Scientist: The target is an SCP2 domain-containing protein from Actinomycetota, possibly just one domain of it: MSDARTIQFRLVMGKGDERVSGPDNADTVATIAKADATMDLSVAFMKSKLKITGATGPLFDALSSGQAATIIAELLQTE

The binder is a nanobody, starting as: QVQLVESGGGLVQAGGSLRLSCAASGFTFSKYLMGWYRQAPGKQRELVAAIWSGGYPFYGDSVKGRFTISRGNAKNTVYLQMNSLSVEDTAVYYCARLDYDKDGYHHNPFTFYWGQGTQVTVSS

Where does it sit?

Colleague: On a largely helical patch that includes the target's F45, M46 and F60, and on neighbouring loops. Numbering runs sequentially along each chain, not by an antibody scheme. All structures and binding outcomes here are computed predictions rather than measurements.

Scientist: With that design as the baseline, what does F58R+Y105T do?

Colleague: The binder's F58, in CDR2, rests on target S42, V43 and M46, and its Y105, in CDR3, on target G54 and A55. This mutant is predicted to bind much more weakly, and has no reliable placement. Losing aromatic packing may explain it, though the two substitutions cannot be separated.

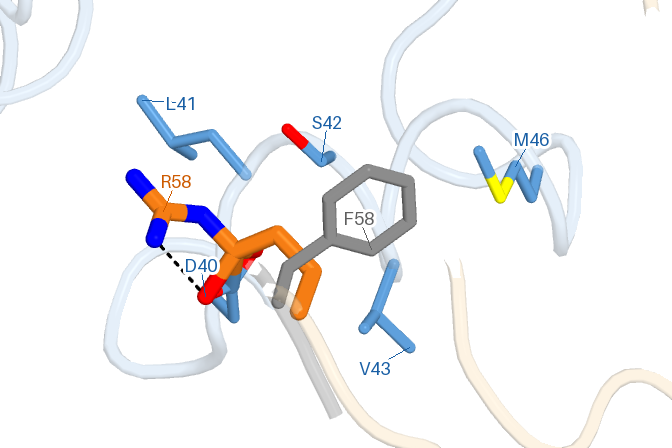
F58R near target S42, V43 and M46, with the old side chain gray, the new one orange and target residues blue. Each close-up shows one of several predicted models, with close polar atoms joined by dashes; some don't hold up in repeat predictions, and the text doesn't count them.

Scientist: What about K102S in CDR3?

Colleague: K102 lies against target G57, shares a backbone hydrogen bond with it, and forms a salt bridge with target D61. Predicted affinity decreases sharply. The mutant's position is uncertain, but serine cannot replace the charge pair, on which this baseline may depend.

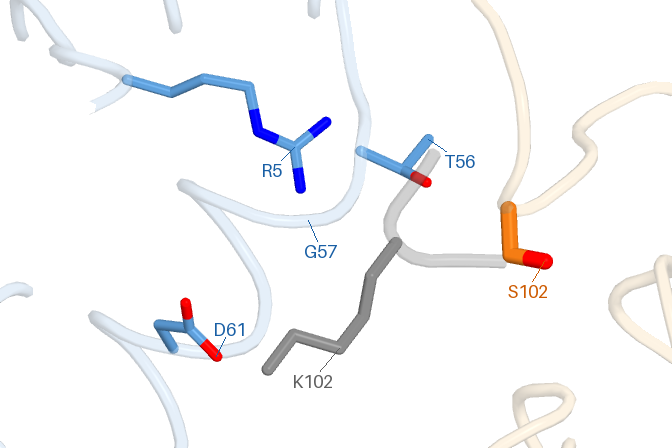
K102S with target R5, T56, G57 and D61.

Scientist: And W52H, in CDR2?

Colleague: W52 hydrogen-bonds to target S42 and presses against it, along with F60, L63 and S64. With histidine, the nanobody is expected to be a weaker binder. No dependable structure emerges; the smaller, more polar ring probably covers this partly hydrophobic surface less well.

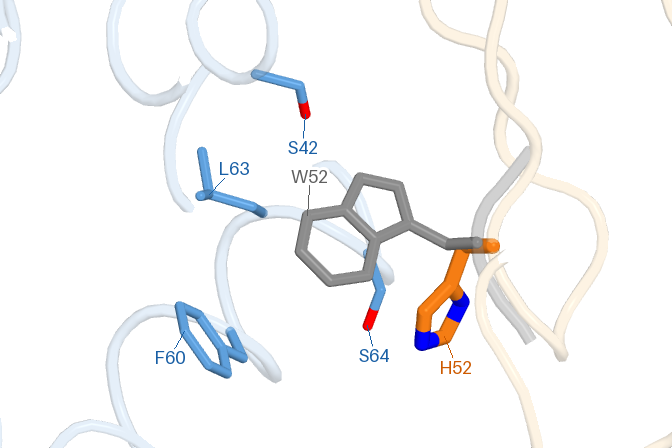
W52H laid onto the baseline pose, with target S42, F60, L63 and S64.

Scientist: How does F58I fare?

Colleague: It replaces the ring lying on target S42, V43 and M46. By the model, this mutant is less likely to bind. Its contacts are unresolved, but since isoleucine is also hydrophobic, the ring's size or flatness may matter.

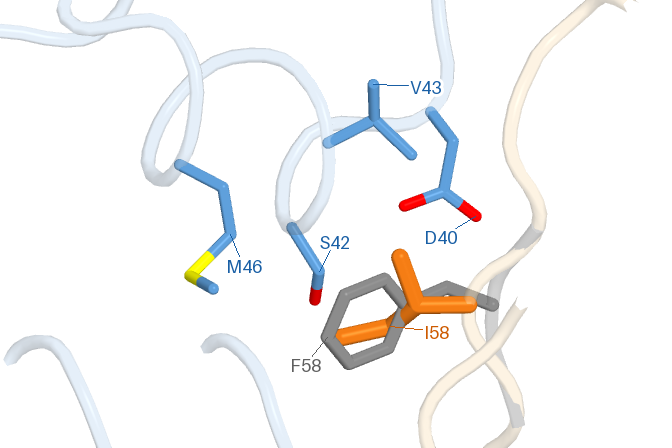
F58I overlaid on the baseline pose, beside target D40, S42, V43 and M46.

Scientist: What happens with F58S+F110V?

Colleague: Both phenylalanines touch target M46; F58 also meets target S42 and V43, and F110, in CDR3, target F45. Predicted affinity falls steeply, and the complex cannot be modelled with confidence. Lost packing at binder position 58 plausibly contributes, while valine's share is unknown.

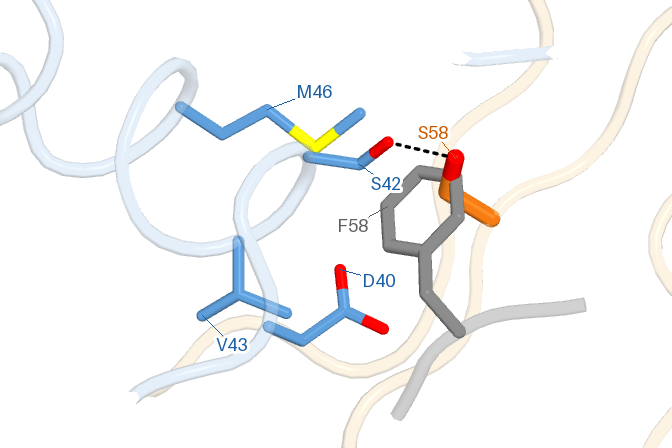
F58S with target D40, S42, V43 and M46.

Scientist: And K102S+H106S?

Colleague: K102 engages target G57 and D61, while H106, also in CDR3, leans on target F45, I52 and T56. The pair is expected to make a far weaker binder, with no trustworthy pose. K102S alone already has a large cost, so H106S need not be responsible.

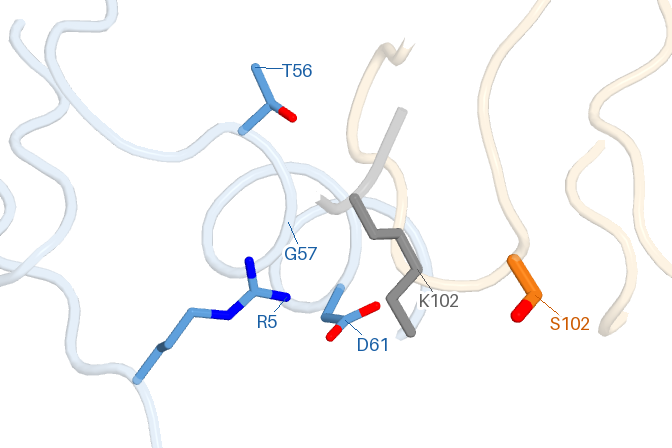
K102S laid onto the baseline pose, near target R5, T56, G57 and D61.

Scientist: What does L98I do?

Colleague: L98, early in CDR3, only grazes target M46. The mutant is predicted to bind more tightly and becomes the baseline. Isoleucine settles against that methionine, perhaps because branching nearer the backbone places its hydrophobic bulk better.

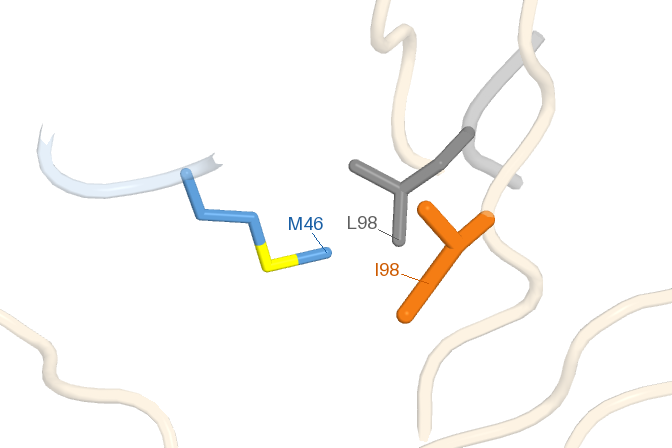
L98I beside target M46.

Scientist: On that baseline, what about F110P?

Colleague: F110 now contacts target F45, M46 and F60. Predicted affinity increases, so F110P joins L98I in the baseline. Proline makes no lasting target contact, but binder Y100 gains packing on target F45 and M46, and the backbone of binder G54 hydrogen-bonds to target S64. Proline may reshape the loop, letting the tyrosine take over the vacated surface.

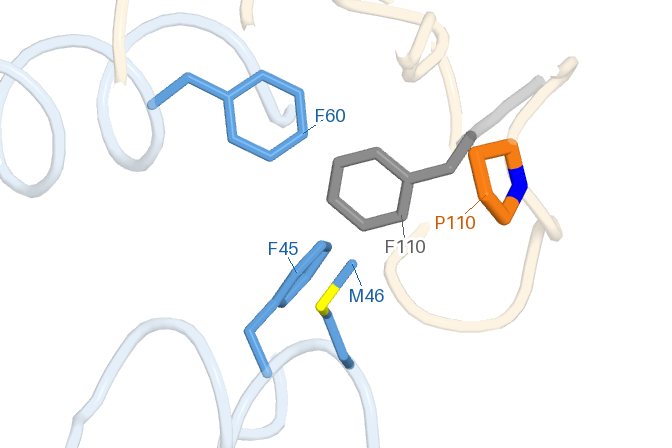
F110P with target F45, M46 and F60.

Scientist: How about D101T, in CDR3?

Colleague: D101 hydrogen-bonds to target T56 through its backbone. Predicted affinity is about unchanged, and the baseline stays. Threonine keeps that bond, presumably because it needs no particular side chain. Binder H107 also gains contact with target S48, without evident benefit.

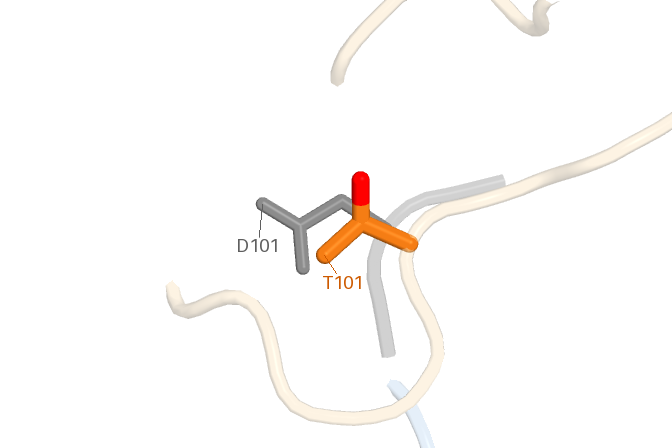
D101T, with no target residue near enough to draw.

Scientist: What does K102S do in this setting?

Colleague: Here K102 makes backbone hydrogen bonds to target T56 and G57, with no salt bridge. The mutant is about as likely to bind, by the model, and is not kept. Serine retains only the T56 bond. With no charge pair to lose, lysine seems dispensable.

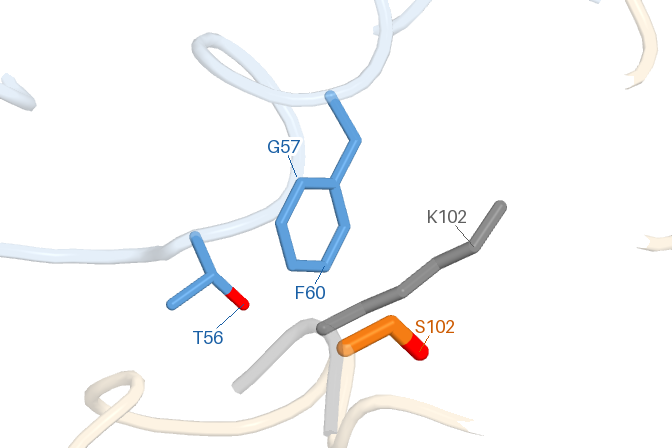
K102S with target T56, G57 and F60.

Scientist: And G54D+Y100F?

Colleague: The binder's G54, in CDR2, bonds through its backbone to target S64, and its Y100 covers target F45, M46 and F60. This mutant is predicted to bind far more weakly. Yet aspartate touches and hydrogen-bonds to S64, and phenylalanine keeps the ring's contacts. Binder I98 regains packing on target M46, while binder H106 loses it on target I52. These contacts don't explain the drop; a partly buried charge or the missing hydroxyl might.

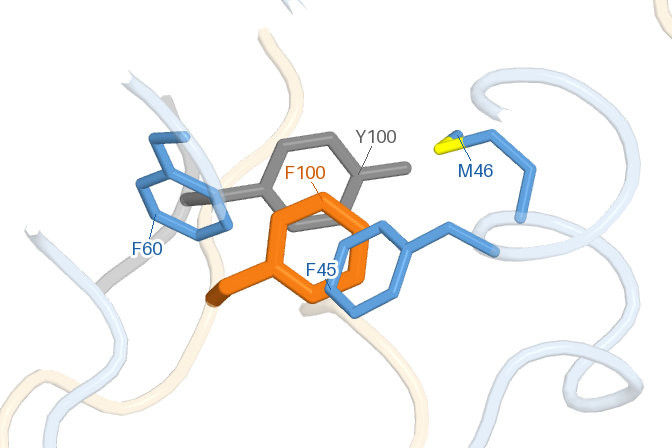
Y100F against target F45, M46 and F60.

Scientist: What about G54T+D101Q?

Colleague: Both old residues bond through their backbones, G54 to target S64 and D101 to target T56. The mutant is expected to be a stronger binder, and both substitutions enter the baseline. Threonine nestles against S64 and hydrogen-bonds to its backbone, while glutamine preserves the T56 bond. The added contact suggests threonine helps, but neither substitution appears alone.

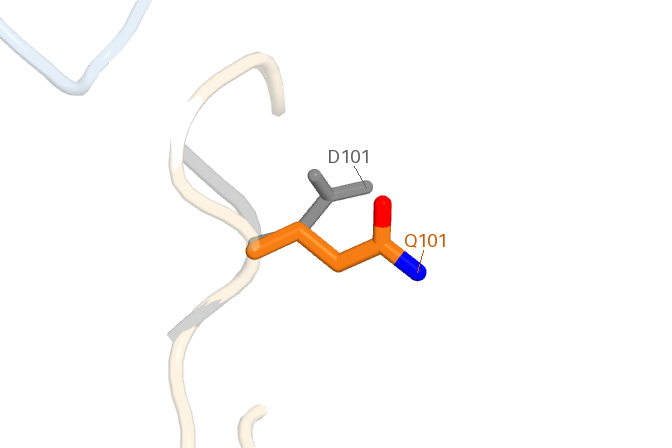
D101Q, with no target residue within drawing range.

Scientist: How does H106Y compare?

Colleague: H106 now sits against target I52 and hydrogen-bonds to its backbone. Predicted affinity decreases, so histidine stays. Tyrosine lies instead on target F45, T56 and F60. Binder Q101 trades its backbone bond to T56 for a side-chain one and reaches F60, while binder K102 loses its bonds to target T56 and G57. The larger ring probably displaces the loop.

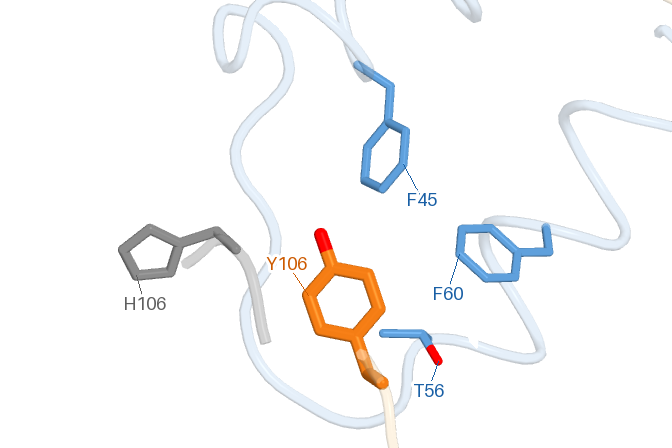
H106Y with target F45, T56 and F60, the old binder laid onto the new pose.

Scientist: And K102S on this baseline?

Colleague: K102 again has backbone bonds to target T56 and G57. Predicted affinity holds roughly level, and the baseline stands. Serine merely brushes T56. Binder D103 loses its salt bridge with target R5, binder G104 a backbone bond with target T56, and binder Y105 its packing on target G54. Why those losses cost so little is unclear.

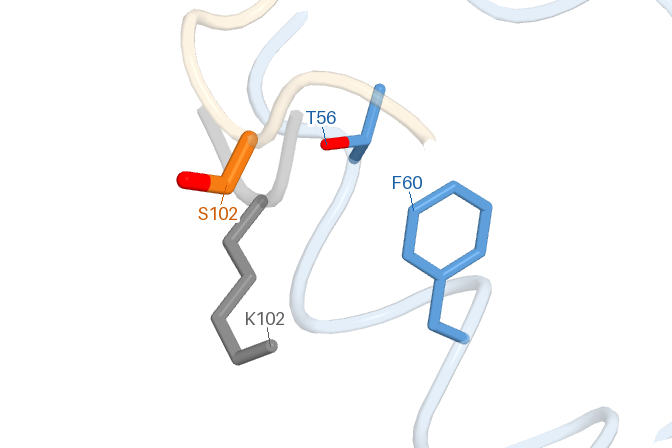
K102S near target T56 and F60.

Scientist: What does H106S do alone?

Colleague: It removes the histidine that touches and hydrogen-bonds to target I52. The mutant is expected to bind about equally well and is not adopted. Serine only skims target I52, G54 and T56, and binder Y105 slips off target G54. This position apparently tolerates shrinking better than added bulk.

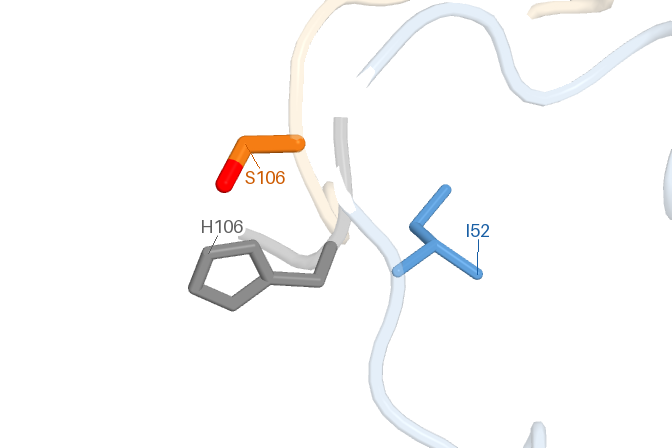
H106S beside target I52.

Scientist: And W52V?

Colleague: W52 still hydrogen-bonds to target S42 and spans target F60, L63 and S64. By the model, the mutant is much less likely to bind, and no convincing pose is found. As with histidine, a smaller side chain probably leaves that surface uncovered, and valine's cannot hydrogen-bond either.

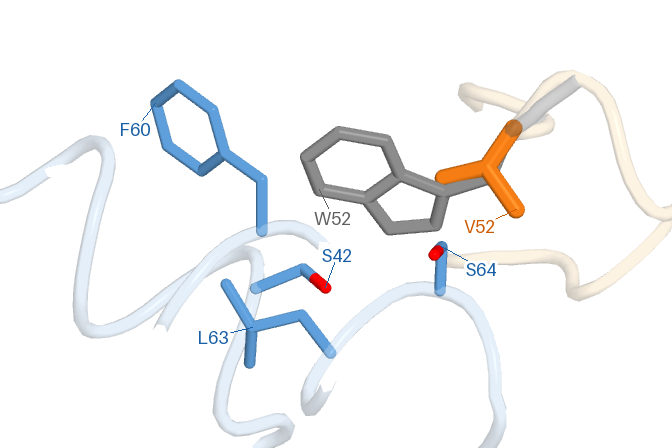
W52V placed on the baseline pose, with target S42, F60, L63 and S64.

Scientist: Which design ranks highest overall?

Colleague: The one carrying G54T+L98I+D101Q+F110P, which has a confidently modelled interface and is predicted to bind much more tightly than the start: QVQLVESGGGLVQAGGSLRLSCAASGFTFSKYLMGWYRQAPGKQRELVAAIWSTGYPFYGDSVKGRFTISRGNAKNTVYLQMNSLSVEDTAVYYCARIDYQKDGYHHNPPTFYWGQGTQVTVSS

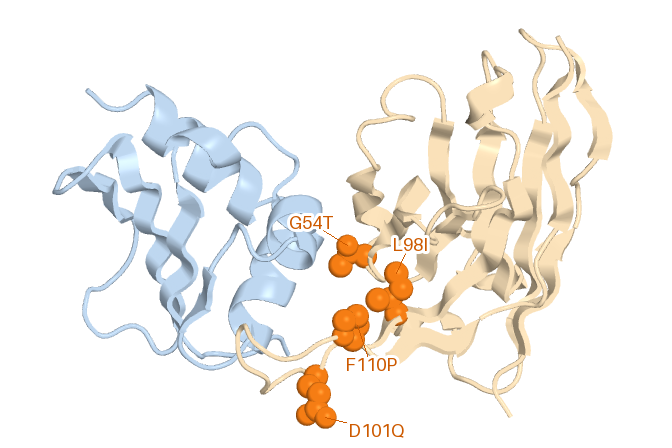
The whole final complex, with the target pale blue, the binder pale orange and side chains that differ from the start as orange spheres.

Scientist: So what does this target want from a binder?

Colleague: The predictions favor aromatic cover for its helical patch: binder W52 over target F60 and L63, binder F58 on target S42 and M46, and binder Y100 on target F45 and F60. In CDR3 they prefer isoleucine at 98 and proline at 110, the latter perhaps for loop shape. They also favor small, polar threonine at binder position 54, facing target S64, at least alongside glutamine at 101.

Binder residues 101, 102 and 104 hold target T56 and G57 through backbone hydrogen bonds, which seems to leave some freedom of side chain at 101 and 102. The predictions argue against replacing the binder's W52 or F58 with smaller residues, putting tyrosine at 106, combining aspartate at 54 with phenylalanine at 100, or removing K102 where it pairs with target D61.